# Designing a minibinder for ribosomal protein S12

Our target was the 40S ribosomal protein S12 from Piroplasmida.

Target sequence: MAEDGSPEVINYMDEDEHVTDLSTAIQKVLLFSLSHGGLVRGLHEVAKALDSKTAQVCFLSKGCSEPAYVKLVQALCKEHSIPLIETDVDSKTLGQWSGLCKYDIEGKPRKIVGATSVAVKDFGEESEALVFLQKHISKLKK

Starting binder sequence: DYERMYARNIRTLLNEGIMARDIVRLMKRIIREAGYEAYEMYAMILRKYSKEDPRFLRLLEVLMQ

Predicted starting complex, target first:
Amino acid sequence: MAEDGSPEVINYMDEDEHVTDLSTAIQKVLLFSLSHGGLVRGLHEVAKALDSKTAQVCFLSKGCSEPAYVKLVQALCKEHSIPLIETDVDSKTLGQWSGLCKYDIEGKPRKIVGATSVAVKDFGEESEALVFLQKHISKLKK
Amino acid sequence: DYERMYARNIRTLLNEGIMARDIVRLMKRIIREAGYEAYEMYAMILRKYSKEDPRFLRLLEVLMQ
């Protein structure tokens, strides 16, 4: 009798880290930064992080209705050579991905605070999502 | 010193041709998000740096409305 204990234990774990689109990359980068304590949220705190050059990247929701804030973020990122990613993700979703959401005891969102922009000061460890994001940033600089 | 930083950002918006009322609308939105202390901070910045750029006085007048 031949042994046949070939377990299929690892064939799906790495696929949870495969990133094939920008929105997924943003979500995972925000999640990792948030859990590492390197995520900056709020109009005031984001502007401060950009101007002090402590931000590595900034995300801006295209759902923002305030043109002056868009111009401020664009100008700050340009001045300090900080990559700016203007995303189709709306501010409600960006806020949720950034931890600006209260959950009830069942794990469902109870209150979501929108985020017009978020900045990453510290990515933590390198990840597939970060690699994907950096490749995307490189293509934008043309 | 974030005061100088914000004064610089406001001047950038003015130089980009953003209208005073739009800059103030943004400040009020930031104030609502950050709370009462942000209002006093921006008012102080506008007063302090108006010596260097008198356009800040117009912003202050609009903010105080």

Every structure and binding outcome that follows was predicted by computation, and none was measured.

## 1. M5D

The short version for M5D: worse predicted binding. Met5, on the binder's first helix, had rested against the target's Lys48, Asp51 and Ser52. Aspartate offered much less surface for packing and would have brought a negative charge near Asp51, which may explain why the variant had no reliable bound structure. The starting design remained the parent sequence.

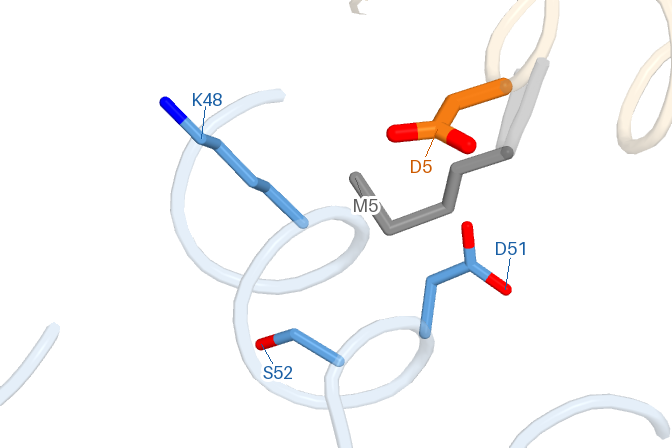
M5D near target Lys48, Asp51 and Ser52, with the old side chain in gray, the new one in orange and the target's residues in blue. Only one of the repeated predictions is pictured each time, with dashes for its possible hydrogen bonds; the text counts only contacts that most of the models share.

## 2. Y6H

Engineered into the parent sequence, Y6H loosened predicted binding. Tyr6, also on the binder's first helix, had leaned on the target's His44. With histidine there, the binder's placement became uncertain, perhaps because a smaller, more polar ring covered His44 less well. The swap was dropped.

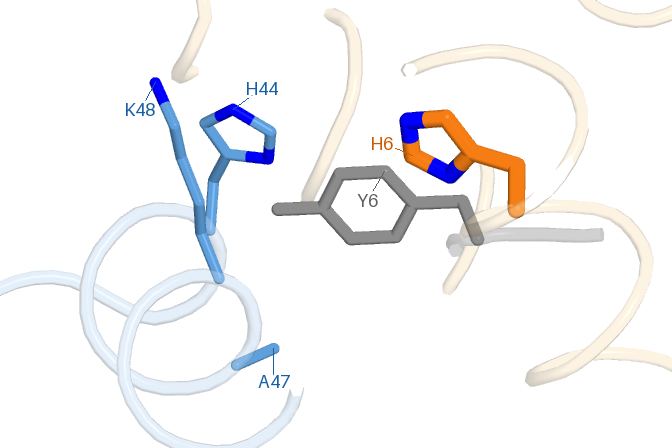
Y6H beside target His44, Ala47 and Lys48.

## 3. D22I

D22I was tried next, and modelled binding dropped. Asp22, on the binder's second helix, had only grazed the target's Glu66 and Ala68, yet the isoleucine variant found no clear fit. Such faint contacts did not explain the loss. Asp22 stayed.

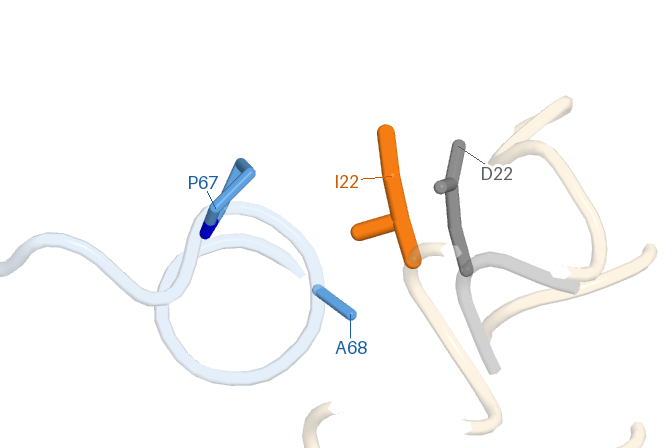
D22I with target Pro67 and Ala68.

## 4. M5R

For M5R, the prediction was worse binding. You might have expected arginine to pair with the target's Asp51, but methionine had also touched Lys48, which could repel it. No dependable complex emerged, and the binder kept Met5.

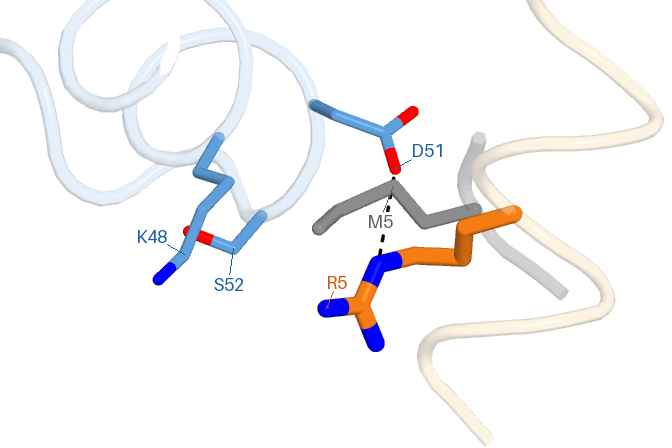
M5R near target Lys48, Asp51 and Ser52.

## 5. L13K

Built into the parent sequence, L13K greatly weakened predicted binding. Leu13, on the binder's first helix, had nestled against the target's Lys71 and Leu72, whereas the variant could not be placed with confidence. Lysine probably fared badly on two counts, putting a charge against a hydrophobic side chain and beside another positive charge. Leu13 stayed.

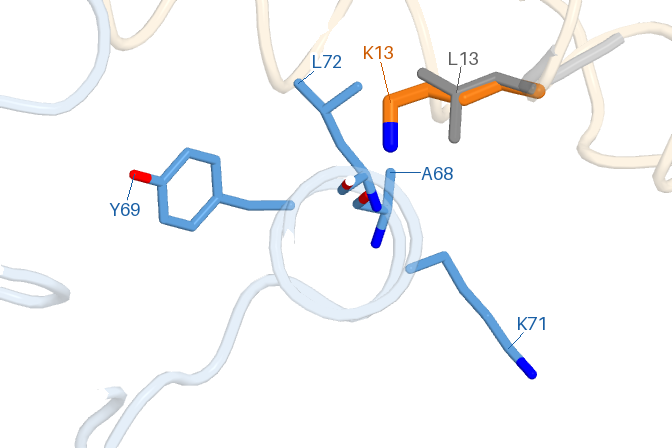
L13K, laid onto the parent's pose, with target Ala68, Tyr69, Lys71 and Leu72.

## 6. Y6F and A34Y

Y6F and A34Y were tried together, and computed binding fell. Both binder positions faced the target's His44: Tyr6 lay against it, while Ala34, on the second helix, just brushed it. The variant had no convincing bound arrangement. One swap removed a hydroxyl and the other added a large ring, and this result alone could not separate their effects. Neither was carried forward from this variant.

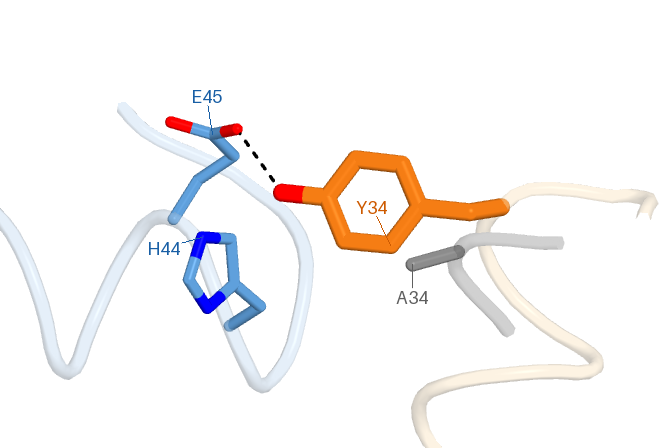
A34Y beside target His44 and Glu45.

## 7. M5K

In brief, M5K was predicted to bind worse. Methionine's contacts with the target's Lys48, Asp51 and Ser52 gave way to an uncertain placement, and the swap was discarded. Charges of both signs had now lost here, suggesting that this patch, polar as it looked, favored a neutral side chain lying across it.

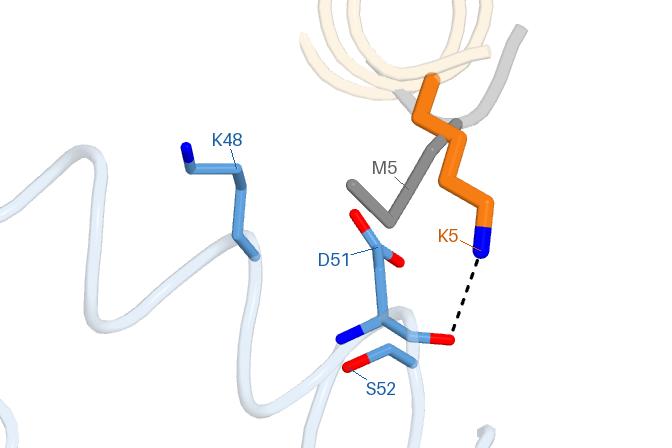
M5K with target Lys48, Asp51 and Ser52.

## 8. L13F and E33I

Introduced together, L13F and E33I sharply loosened predicted binding, leaving no trustworthy complex. The binder's Leu13 had met target Lys71 and Leu72. Its Glu33, on the second helix, had sat against target Gly42 and Leu43 and hydrogen-bonded to the Leu43 backbone. Isoleucine's side chain could not make that bond, and phenylalanine may have been too bulky, so either could have been responsible. Both were dropped.

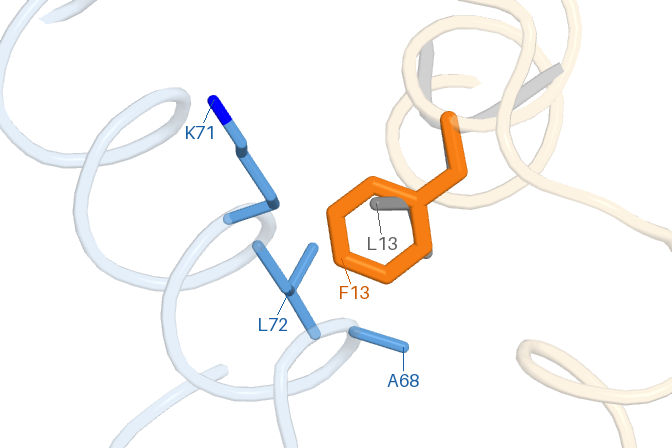
L13F, superimposed on the parent's pose, with target Ala68, Lys71 and Leu72.

## 9. E33L

E33L was tried alone, and binding declined in the model. Leucine could in principle have packed against the target's Gly42 and Leu43, but it could not replace glutamate's hydrogen bond to the backbone. The binder had no well-defined position, suggesting that this bond helped locate it. Glu33 stayed.

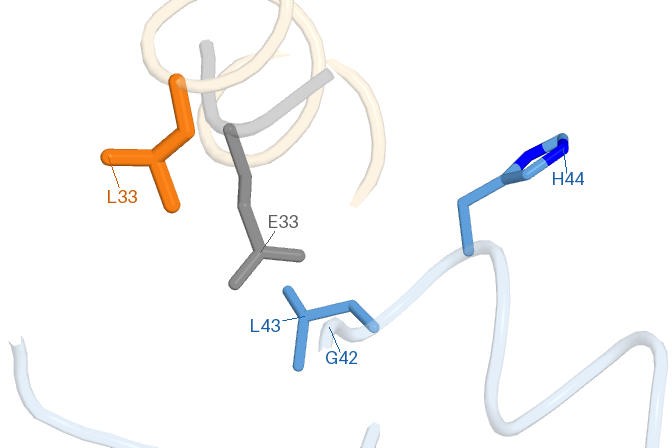
E33L, laid onto the parent's pose, with target Gly42, Leu43 and His44.

## 10. L13N

The short version for L13N: far worse predicted binding. Asparagine is close to leucine in size and carries no charge, yet the packing against target Lys71 and Leu72 gave way to no reliable fit. That pointed to a need for hydrophobic surface at binder position 13. The parent sequence was unchanged.

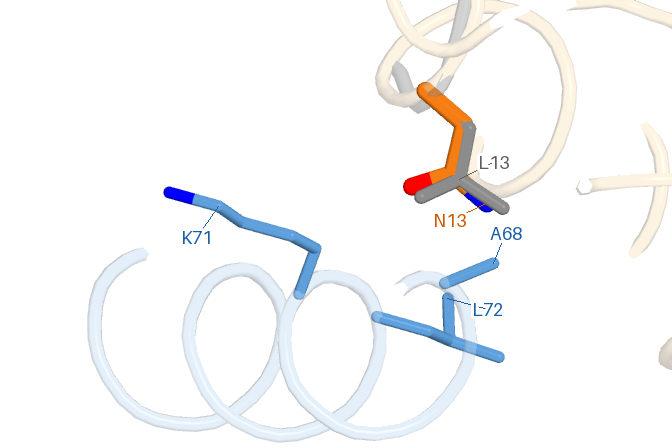
L13N, overlaid on the parent's pose, with target Ala68, Lys71 and Leu72.

## 11. Y2E and I23T

Engineered into the parent sequence, Y2E and I23T greatly tightened predicted binding. Near the start of the binder's first helix, Tyr2 had rested on the target's Lys48, and Glu2 now formed a salt bridge with it. Position 23, on the second helix, made no consistent target contact as either isoleucine or threonine.

The interface shifted elsewhere too. Binder Glu16 reached target Ala75 and binder Glu33 gained a hydrogen bond to the backbone of target His44, while binder Ile30 lost touch with target Leu43. The salt bridge was a tempting explanation, but neither swap was tested alone. Both entered the parent sequence.

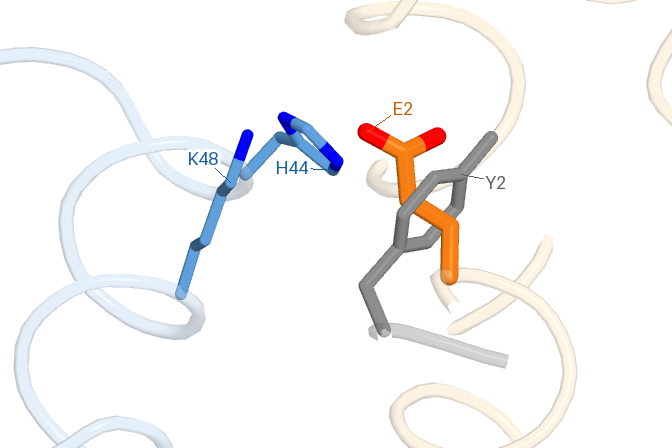
Y2E with target His44 and Lys48.

## 12. M44R

M44R was tried, and modelled binding held about steady. This was the binder's own position 44, on its third helix, where neither methionine nor arginine kept in contact with the target. That was presumably why the added charge mattered so little. The parent sequence kept Met44.

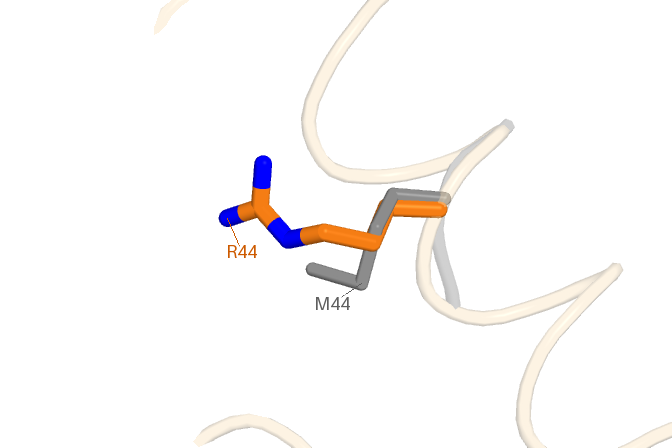
M44R, with no target residue close enough to be drawn.

## 13. L26F and E33K

For L26F with E33K, the prediction was far worse binding. On the binder's second helix, Leu26 had covered target Ala68 and Tyr69, while Glu33 had lain along target Gly42, Leu43 and His44, bonding to the backbone of the last two. The variant had no credible placement. Lysine could not accept hydrogen bonds as glutamate did, and phenylalanine may have crowded its neighbors, but the blame could not be divided. Neither swap was kept.

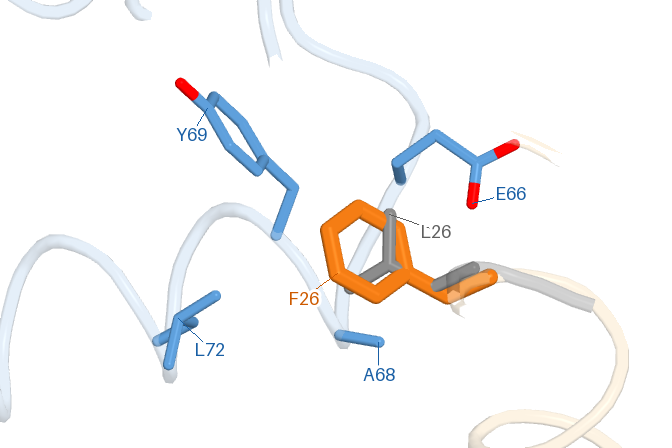
L26F among target Glu66, Ala68, Tyr69 and Leu72.

## 14. A34F

Placed in the parent sequence, A34F severely weakened predicted binding. The binder's Ala34 by now sat against the target's His44, and with phenylalanine the complex became uncertain. There was probably room for a methyl group but not for a ring, which would also fit the earlier loss involving A34Y. Ala34 stayed.

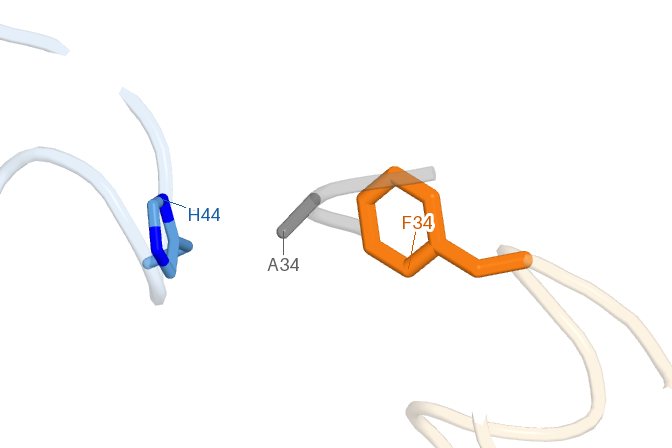
A34F, laid onto the parent's pose, beside target His44.

## 15. N9L

N9L was tried, and computed binding rose. Asn9, on the binder's first helix, had touched the target's Leu72. Leucine kept that contact and reached target Leu76 as well. Notice the chemistry: a polar amide facing a hydrophobic patch had become a hydrocarbon of similar size, plausibly a better match. Leu9 joined the parent sequence.

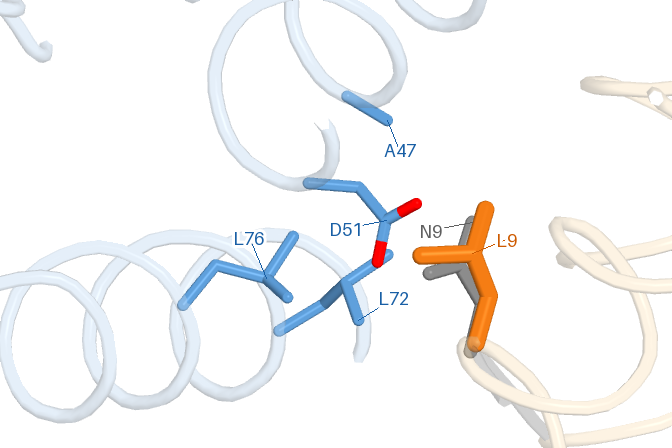
N9L with target Ala47, Asp51, Leu72 and Leu76.

## 16. L9F and L13Y

The short version for L9F with L13Y: far worse modelled binding. The binder's Phe9 retained target Leu72 and Leu76 and added Ala47 and Asp51, while its Tyr13 touched target Ala68 and Leu72, just as Leu13 had in the parent. So the contacts alone did not explain the loss. One or both rings may have strained the fit, a reminder that touching more residues need not help. Both leucines stayed.

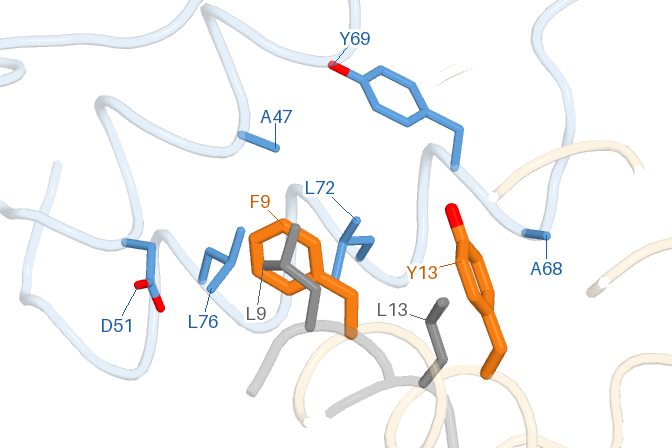
L9F and L13Y with target Ala47, Asp51, Ala68, Tyr69, Leu72 and Leu76.

## 17. Y6F

Engineered into the parent sequence on its own, Y6F tightened predicted binding. The binder's Tyr6 had both packed against and hydrogen-bonded to the target's His44. Phe6 kept the packing, and binder Glu2 took up a hydrogen bond to His44, giving up its salt bridge with target Lys48. Removing the hydroxyl may have freed His44 for a better partner.

This also cast suspicion on A34Y in the sixth variant, although the parent sequence had changed since then. Phe6 was kept.

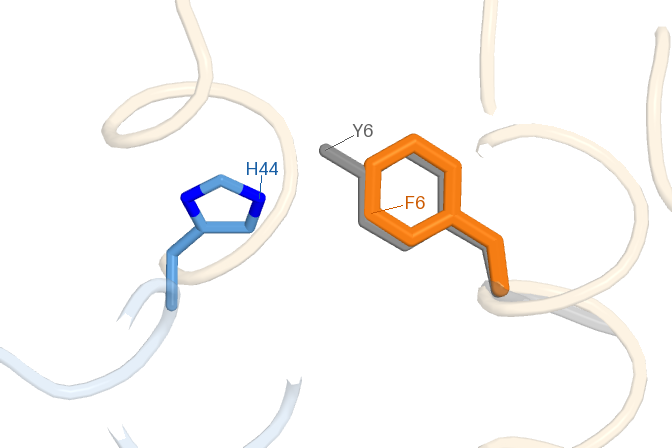
Y6F beside target His44.

## What the predictions favored

That variant was the best overall. It carried Y2E, Y6F, N9L and I23T, and it was predicted to bind far better than the starting design, with a confidently modelled interface.

Final binder sequence: DEERMFARLIRTLLNEGIMARDTVRLMKRIIREAGYEAYEMYAMILRKYSKEDPRFLRLLEVLMQ

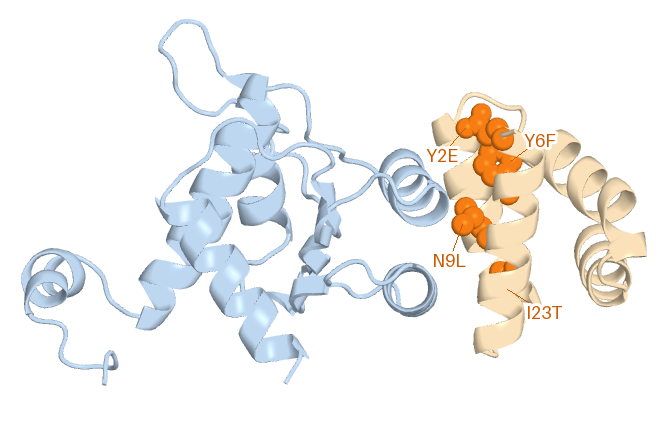
The whole final complex, with the target in pale blue, the binder in pale orange and the side chains that differ from the start as orange spheres.

So what did this target want from a binder? First, the predictions favored medium-sized hydrophobic side chains along the target helix bearing Leu72. Binder Leu9 met target Leu72 and Leu76, Leu13 met Ala68 and Leu72, and Leu26 met Ala68 and Tyr69. The binder's Thr12, Glu16 and Ile18 extended that surface, though they were never varied.

Second, they favored a close fit around the target's His44. The binder supplied a nonpolar ring at position 6, a small alanine at 34, and glutamates at 2 and 33, the first hydrogen-bonding to His44 and the second to the backbone of target Leu43 and His44. Nearby, they preferred neutral Met5 across target Lys48 and Asp51. The binder's Ile30 also lay against His44, and its Arg8 and Arg29 formed salt bridges with target Asp51 and Glu66 respectively, but no swap tested their importance.

Finally, the predictions argued against a charge at binder position 5, histidine at 6, a polar or charged side chain at 13, isoleucine at 22, loss of the glutamate at 33 and a bulky ring at 34. Aromatic rings at 9, 13 and 26 appeared only in paired swaps, so the case against each was less certain, but every such variant was predicted to bind far worse. At those positions, the predictions favored staying with leucine.